Scientist: The target is the lactose-specific IIa component of the PTS system from Lactobacillales.

Target sequence: MSDTKKADTQRLMQLIVKSSKVTSLAMQSMKSALAGDLSSARELLDEAKAKGVEAHNIQTEMIQLEIKGEASSPTLLAVHAQDHFMNSHLLLEMVGIVVEQQKQMKALQERVIKLEQVGETHE

Starting binder: DDNDDIADLIEKILSIIDQIQEIIDDNDDDDDDGDVDEEIILELLDELFDAFDEALDNIEDDGDDDDAEDILLIALFAFISVEDKVVYYFLNN

Modelled complex:
């Protein structure tokens, strides 16, 4: 009877799970960057972006079905999945900024330490 | 081996969700061990996502697991309620 609704539900579950993995990887990247491990932060951020592409592909498929008039009515699951997807995407972008800021902060700290050492050795 | 792993995967998912919830609830009360608990939560999340991915693949291949799909959806809603707490925990620790 409602094979279209079962396929929609499975897509929504996949979108939520993949979006949640993006969120987890983004949080891991941010935590590594704040701890000063910028190489791990970059690797985790790249992994988060790759999972974000997988989630985006599901979202694109759902949009295509809606344009064709084949999408079912909005459900609470569908609304939650869209919120999850958008929140994970925003977090991913914000963490990218945090990782870059931490890279610049570390470089600045190293320069300040060198300047302090020059001041000490002048005497 | 054919698998009727979906029930085992769902039990694993629910067990992991409970473990994460317990860690978050315990940290309301004390003290300064948040870094260790965060690492444990992150490991549990990796296992959880792998289990969800495998369960969803099994349901897609089998096509007639209405009961398993319903139970997996319930497990997903349980995770969703915990995930908001996990994000809040990480942003504030």
């Amino acid at each position: 009877m409602s094979d279209t609704k079962k396929a929609d539900t499975q897509r929504l579950m996949q979108l939520i799970v993949k979006s949640s993995k993006v969120t987890s990887l983004a949080m891991q990247s941010m935590k590594s960057a704040l701890a000063g491990d910028l190489s791990s932060a970059r690797e985790l951020l790249d992994e988060a972006k790759a999972k974000g592409v997988e989630a985006h592909n599901i979202q694109t498929e759902m949009i295509q079905l809606e344009i064709k008039g084949e999408a079912s009515s909005p459900t609470l699951l569908a609304v939650h999945a869209q919120d999850h997807f958008m929140n994970s995407h925003l977090l991913l972008e914000m963490v990218g900024i945090v990782v870059e800021q931490q890279k610049q902060m570390k470089a600045l700290q190293e320069r300040v330490i060198k300047l302090e050492q020059v001041g000490e050795t002048h005497e | 081996d054919d698998n009727d792993d979906i029930a085992d995967l769902i039990e694993k998912i629910l067990s992991i969700i409970d473990q994460i919830q317990e860690i978050i609830d315990d940290n309301d009360d004390d003290d300064d061990d948040g870094d260790v608990d965060e690492e444990i939560i992150l490991e549990l999340l990796d296992e959880l996502f792998d289990a969800f991915d495998e369960a969803l693949d099994n349901i897609e291949d089998d096509g007639d697991d209405d009961d398993a799909e319903d139970i997996l959806l319930i497990a997903l809603f349980a995770f969703i309620s915990v995930e908001d707490k996990v994000v809040y925990y990480f942003l504030n620790n």

The structures, and whether a change strengthens, weakens or preserves binding, are computed rather than measured.

The first mutant is E38G/I59A. Binder E38 forms a salt bridge with target K31, and I59 grazes target Q10. Does binding go down?

Colleague: Yes, predicted binding falls, so the starting binder remains the template, the design we build on and compare against. G38 loses the bridge, while A59 still grazes target Q10. Glycine may also loosen the helix, but either change could be responsible.

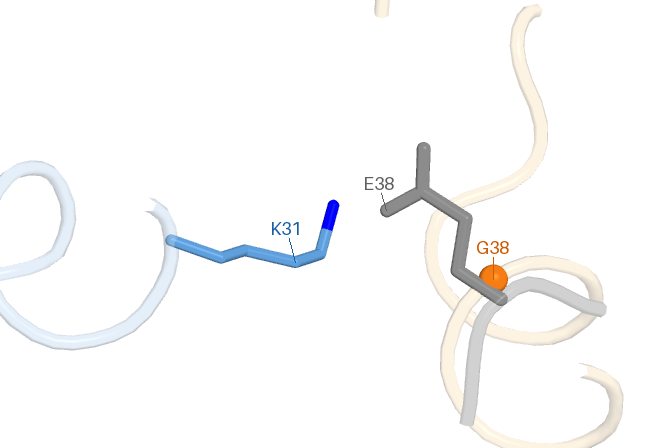
Binder change E38G beside target K31, with the old side chain gray, the new one orange and target residues blue, as in all close-ups. Each close-up shows one of several predicted models, with close polar atoms joined by dashes; only those that persist from model to model count as bonds in the text.

Scientist: Binder L45 lightly touches target S24. Does L45S bind more tightly or more loosely?

Colleague: More loosely, by prediction. S45 makes no steady contact, and despite new salt bridges elsewhere, binder F79 and I80 lose their packing against the target. The leucine may help hold the binder's helices in place.

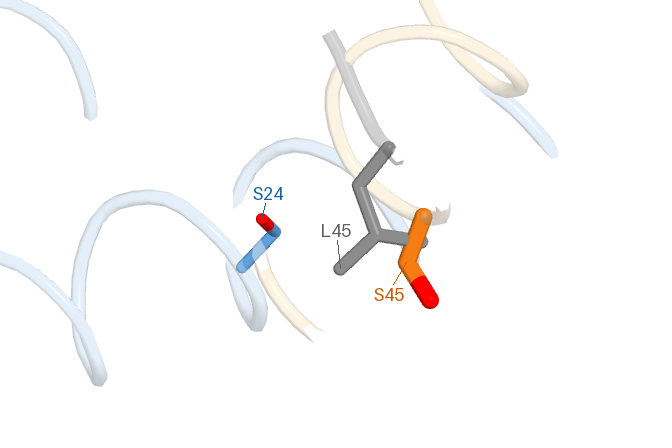
L45S beside target S24.

Scientist: Binder V86 just brushes target M27. Is V86P a stronger binder?

Colleague: No, it is predicted to be weaker. P86 has no steady contact, and binder E83 loses its hydrogen bond to target S20. Proline lacks the backbone NH a helix needs, so it probably distorts this one.

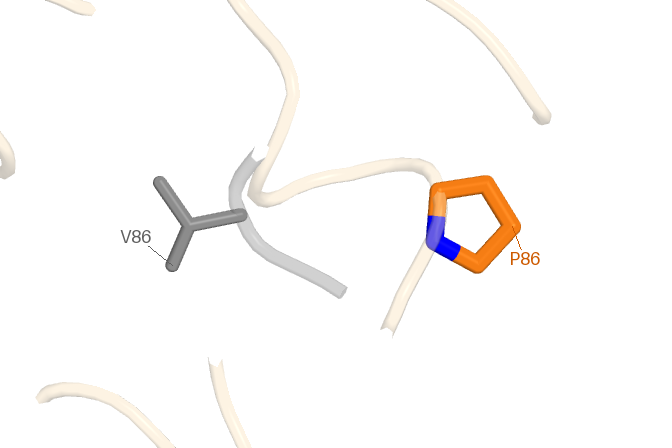
V86P, with the old binder laid onto the new pose and no target residue near enough to draw.

Scientist: E38N/E69T replaces the binder's bridge to target K31 and the glutamate hydrogen-bonded to target Q10. Improvement or regression?

Colleague: Neither; it is predicted to be on par, and we keep the template. N38 only brushes target K31, while T69 keeps the bond to Q10 and rests against K6. The bridge may be dispensable, or new contacts may offset its loss.

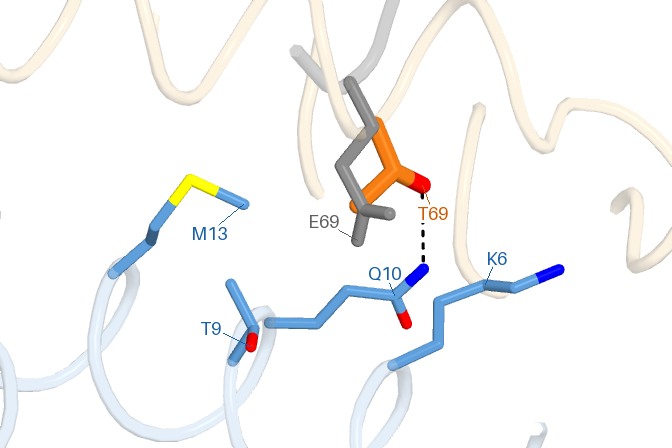
E69T with target K6, T9, Q10 and M13.

Scientist: Does I59V alone, at the binder residue grazing target Q10, hurt binding?

Colleague: No, predicted binding is essentially unchanged. Valine grazes the same residue, so a slightly smaller branched side chain seems sufficient at this edge.

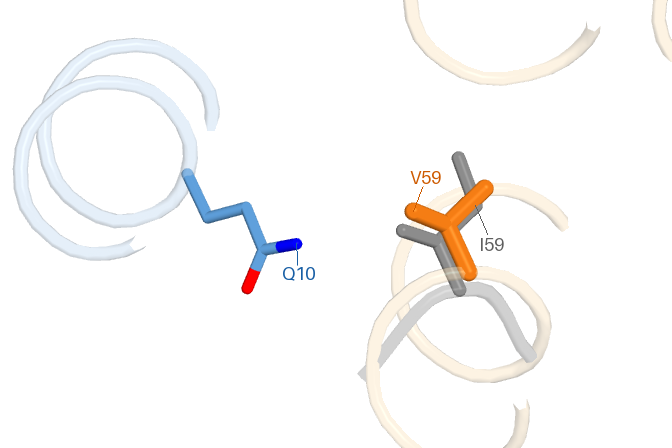
I59V beside target Q10.

Scientist: Binder F49 lies against target S20, K21 and S24, and D66 bridges to target K6. Would F49D/D66Q tighten or loosen the grip?

Colleague: Loosen it, the prediction says. D49 hydrogen-bonds to target S20 but gives up the ring's broad packing, and neutral Q66 only skims target K6. Either loss could matter.

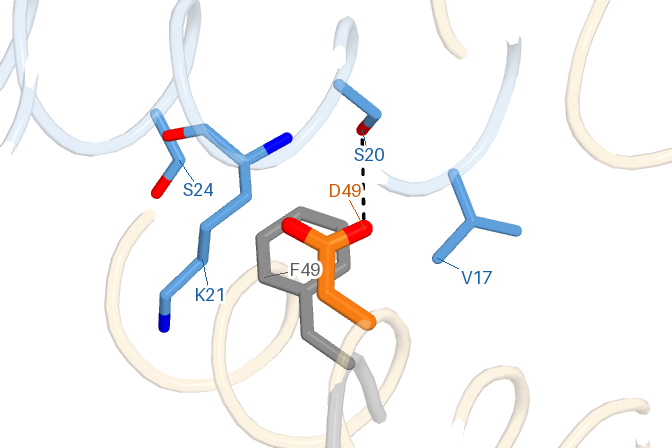
F49D with target V17, S20, K21 and S24.

Scientist: Binder L73 sits against target M13 and L77, and F90 against target M27. Does binding drop with L73M/F90W?

Colleague: Yes, it is expected to drop. M73 keeps target M13 but loses L77, while W90 reaches both M27 and K31. The larger ring's added contact evidently does not rescue the pair, though I can't separate their effects.

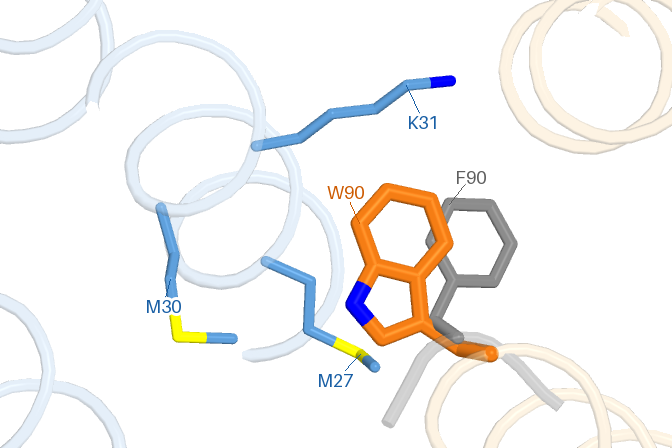
F90W with target M27, M30 and K31.

Scientist: Binder F52 rests on target V17. Is F52L tighter or looser than the template?

Colleague: Neither; it is predicted to bind about as well. Leucine still covers target V17, suggesting that this contact needs a hydrophobic side chain but no ring.

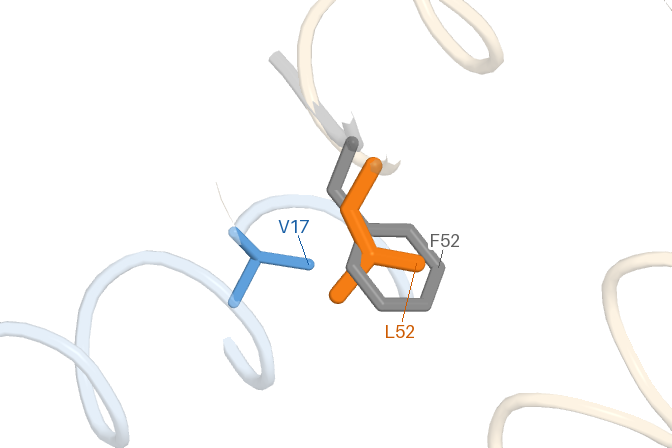
F52L beside target V17.

Scientist: Binder L42 leans on target Q28. Is L42M stronger?

Colleague: No, it is modelled as equivalent. Methionine, similarly nonpolar, keeps that contact. Binder E69 loses its bond to target Q10 at no evident cost.

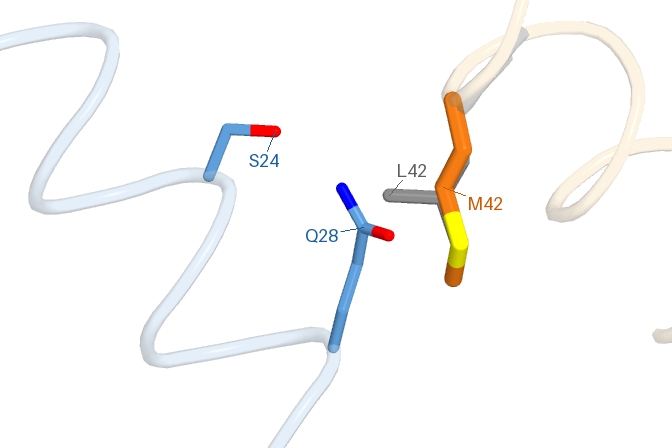
L42M with target S24 and Q28.

Scientist: Binder L76 nestles against target M13 and I16, while E83 touches target S20 and hydrogen-bonds to S20 and H84. Is L76K/E83I an improvement or a regression?

Colleague: A large predicted regression, with no reliable placement of the binder. I suspect that putting a charge on a hydrophobic patch and removing a hydrogen-bonding group are both costly, but neither is isolated.

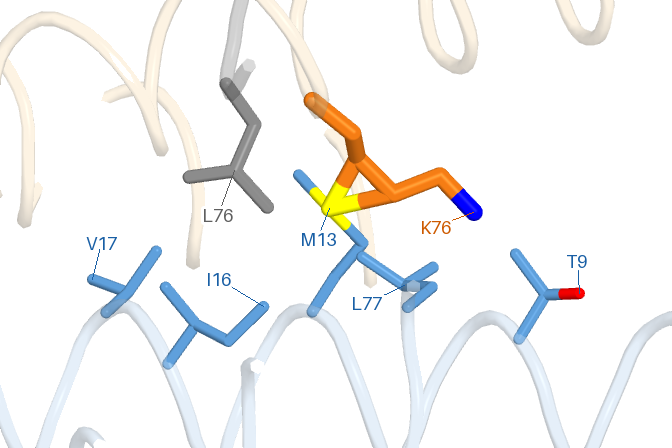
L76K with target T9, M13, I16, V17 and L77.

Scientist: F49R/S81D replaces the binder's ring over target S20, K21 and S24, plus a serine with no steady target contact. Does it hurt binding?

Colleague: No, it is predicted to help, and this mutant becomes the template. R49 lies along target V17, S20 and K21 and hydrogen-bonds to S24 and to S20, including its backbone. Unlike the short aspartate, arginine offers both packing and polar reach, which may outweigh the like charge of target K21. Binder D46 also bridges to that lysine. D81 makes no steady contact, but could contribute indirectly.

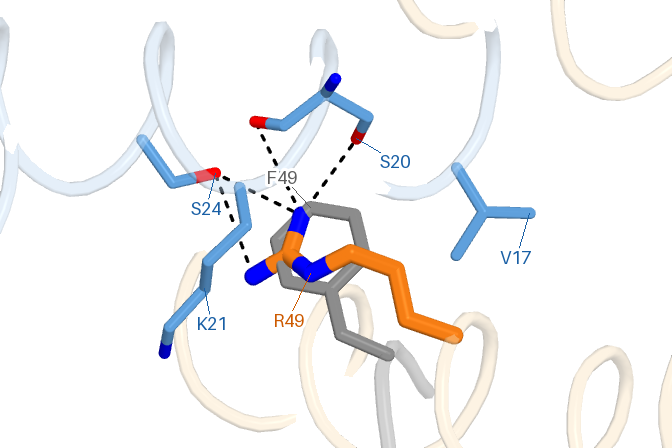
F49R with target V17, S20, K21 and S24.

Scientist: In this template, binder L72 contacts target M13, and L73 contacts T9 and M13. Would L72H/L73W tighten or loosen the grip?

Colleague: Loosen it greatly, by prediction, leaving no trustworthy arrangement of the complex. A polar histidine and a bulky tryptophan may fit poorly where the leucines met the target's methionine.

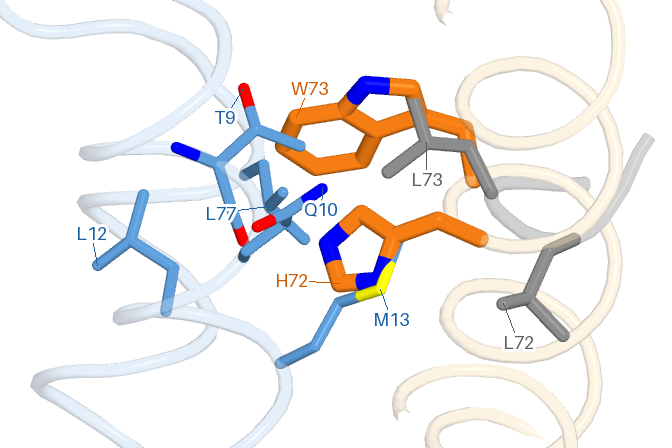
L72H/L73W laid onto the earlier design's pose, with target T9, Q10, L12, M13 and L77.

Scientist: Binder D64, in a loop, just reaches target K6. Does binding go down with D64E?

Colleague: No, predicted binding stays level. Glutamate keeps the charge, and its extra length still gives only a glancing contact.

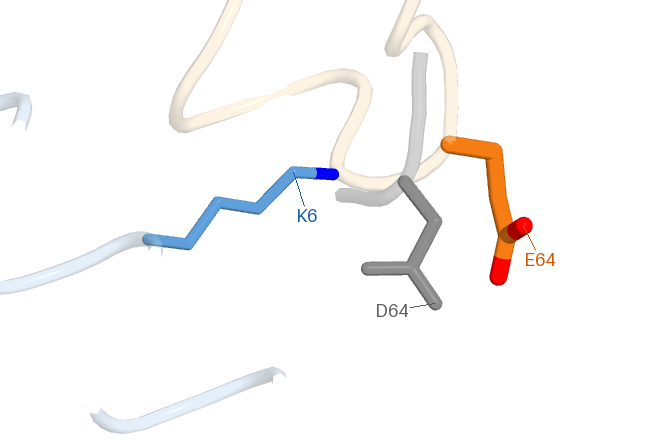
D64E beside target K6.

Scientist: Binder D70 has no steady target contact, while E83 hydrogen-bonds to target S20 and lies against S20 and H84. Is D70E/E83D tighter or looser?

Colleague: About the same, as computed. E70 also makes no steady contact. The shorter D83 loses the packing but keeps the bond to target S20, which may be the more important part.

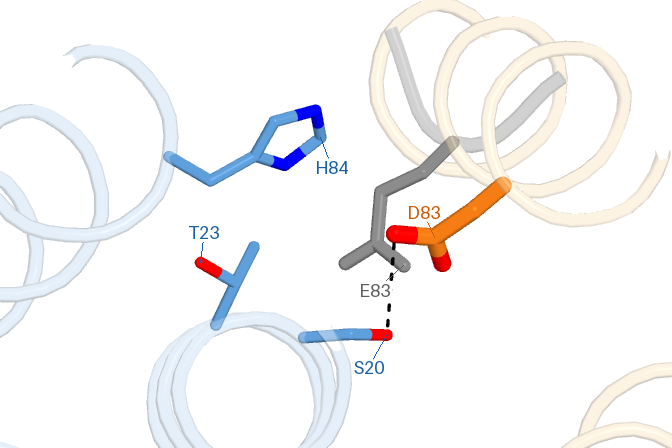
E83D with target S20, T23 and H84.

Scientist: Binder L56 touches target M13, and I80 touches target I16. Is L56Y/I80L a stronger binder?

Colleague: Yes, it is predicted to be stronger and becomes the template. Y56 spans target Q10 and M13. L80 keeps target I16 and adds H80 and H84, with a backbone hydrogen bond to the latter. Some contacts elsewhere disappear, but the broader ring and differently branched leucine plausibly fit better. Neither earns the credit alone.

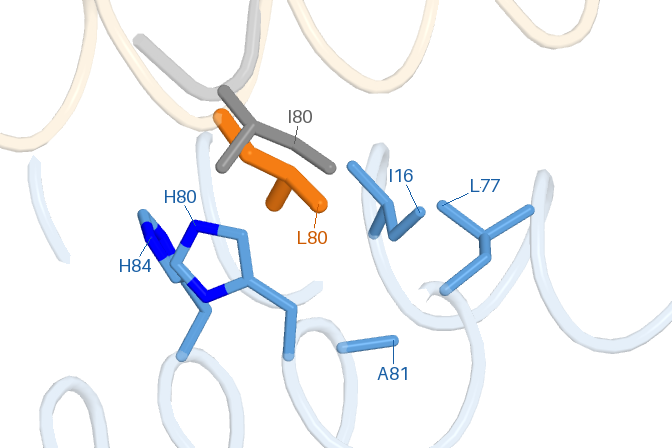
I80L with target I16, L77, H80, A81 and H84.

Scientist: Binder E60 has a backbone hydrogen bond with target K6. Is E60Q an improvement or a regression?

Colleague: Neither; the prediction puts it on par. Q60 only skims target Q10, so the acid and that bond seem to matter little.

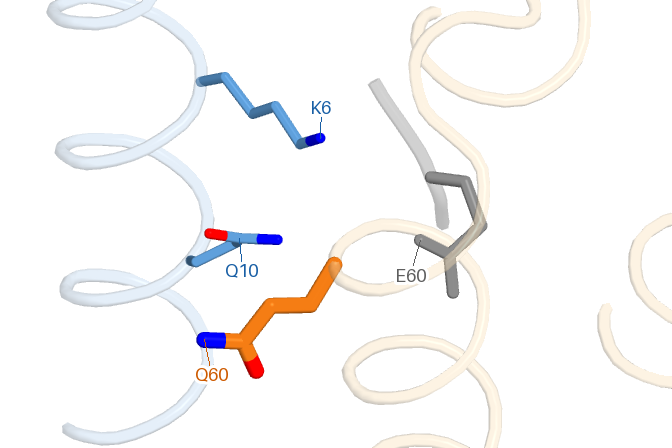
E60Q with target K6 and Q10, the old binder laid onto the new pose.

Scientist: Binder D53 hydrogen-bonds to target Q14. Does D53E hurt binding?

Colleague: No, it improves predicted binding, and we carry it forward. E53 trades that bond for packing against target M13 and V17, probably because its extra methylene reaches this hydrophobic surface. Binder Y56 also shifts from target Q10 to T9, and binder D64 bridges to target K6.

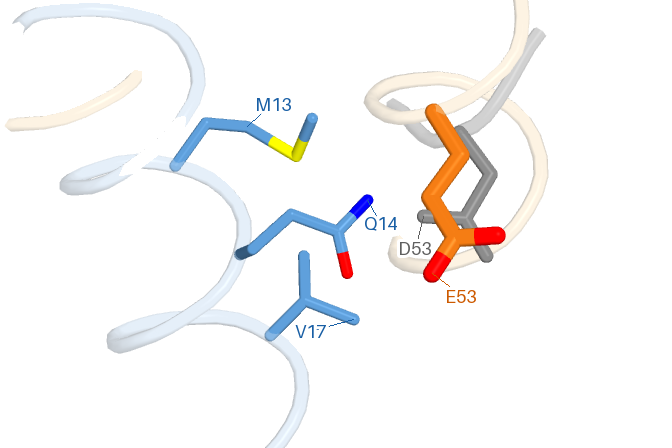
D53E with target M13, Q14 and V17.

Scientist: Binder E60 now grazes target Q10, and E83 still bonds to target S20 and touches S20 and H84. Would E60K/E83Q tighten or loosen the grip?

Colleague: Likely neither, going by the prediction. K60 remains peripheral and Q83 keeps the glutamate's contacts, although binder D64 loses its bridge. Position 83 seems to need hydrogen bonding more than charge.

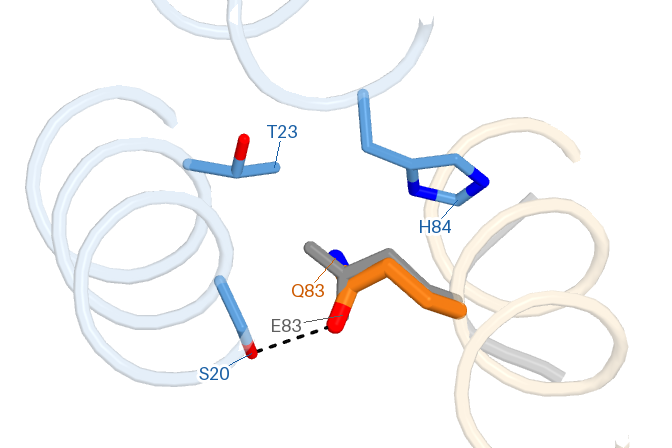
E83Q with target S20, T23 and H84.

Scientist: Binder L80 contacts target I16, H80 and H84, and D84 hydrogen-bonds to target H84. Does binding go down with L80V/D84P?

Colleague: Yes, predicted binding falls sharply. V80 keeps the leucine's contacts, but P84 loses the aspartate's hydrogen bond, and binder L91 leaves target M30. Another proline within this helix is the likelier culprit, though valine may contribute.

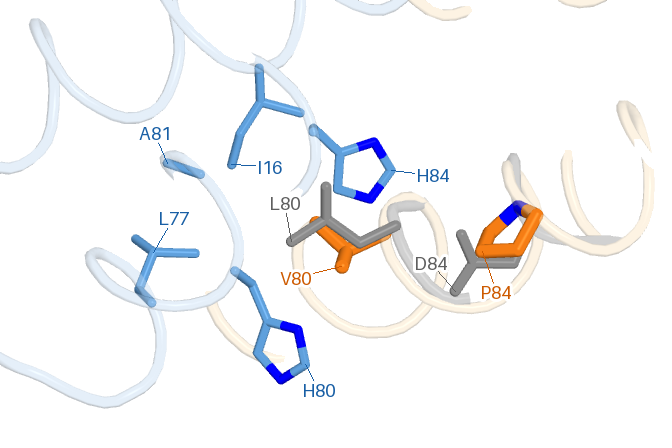
L80V/D84P with target I16, L77, H80, A81 and H84.

Scientist: Which design is best overall?

Colleague: The template carrying F49R, D53E, L56Y, I80L and S81D. It is predicted to bind far better than the start, with a confidently modelled interface.

Final binder: DDNDDIADLIEKILSIIDQIQEIIDDNDDDDDDGDVDEEIILELLDELRDAFEEAYDNIEDDGDDDDAEDILLIALFAFLDVEDKVVYYFLNN

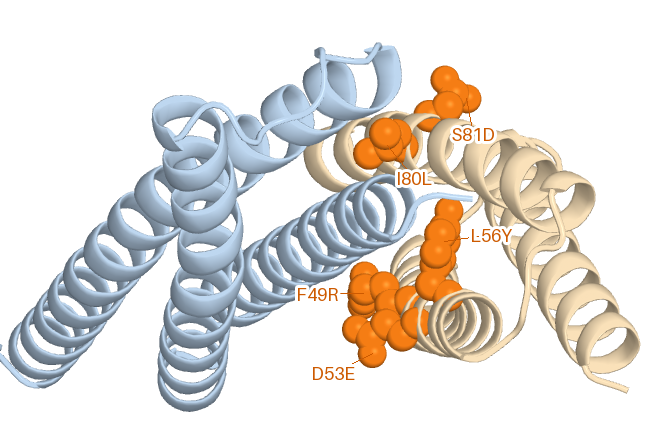
The final complex, with the target pale blue, the binder pale orange and side chains that differ from the start as orange spheres.

Scientist: What does this target want from a binder?

Colleague: The predictions favor nonpolar coverage of target M13, I16, V17 and L77, supplied by binder F52, Y56, L76, F77, F79, L80 and the carbon stem of E53. Binder L80 also meets target H80 and H84, while V87, F90 and L91 cover target M27 and M30.

Around target S20 and S24, they favor hydrogen bonding: a long arginine at binder position 49, and glutamate, aspartate or glutamine at 83. Binder D84 bonds to target H84. Acids at binder 38, 46 and 64 pair with the target's lysines, though the bridges from 38 and 64 can be lost in mutants that hold level.

They disfavor proline in the binder helix carrying 84 and 86, and serine in place of L45. Lysine at 76, aspartate at 49 and replacing the leucines at 72 and 73 also look risky, though that evidence comes only from paired changes.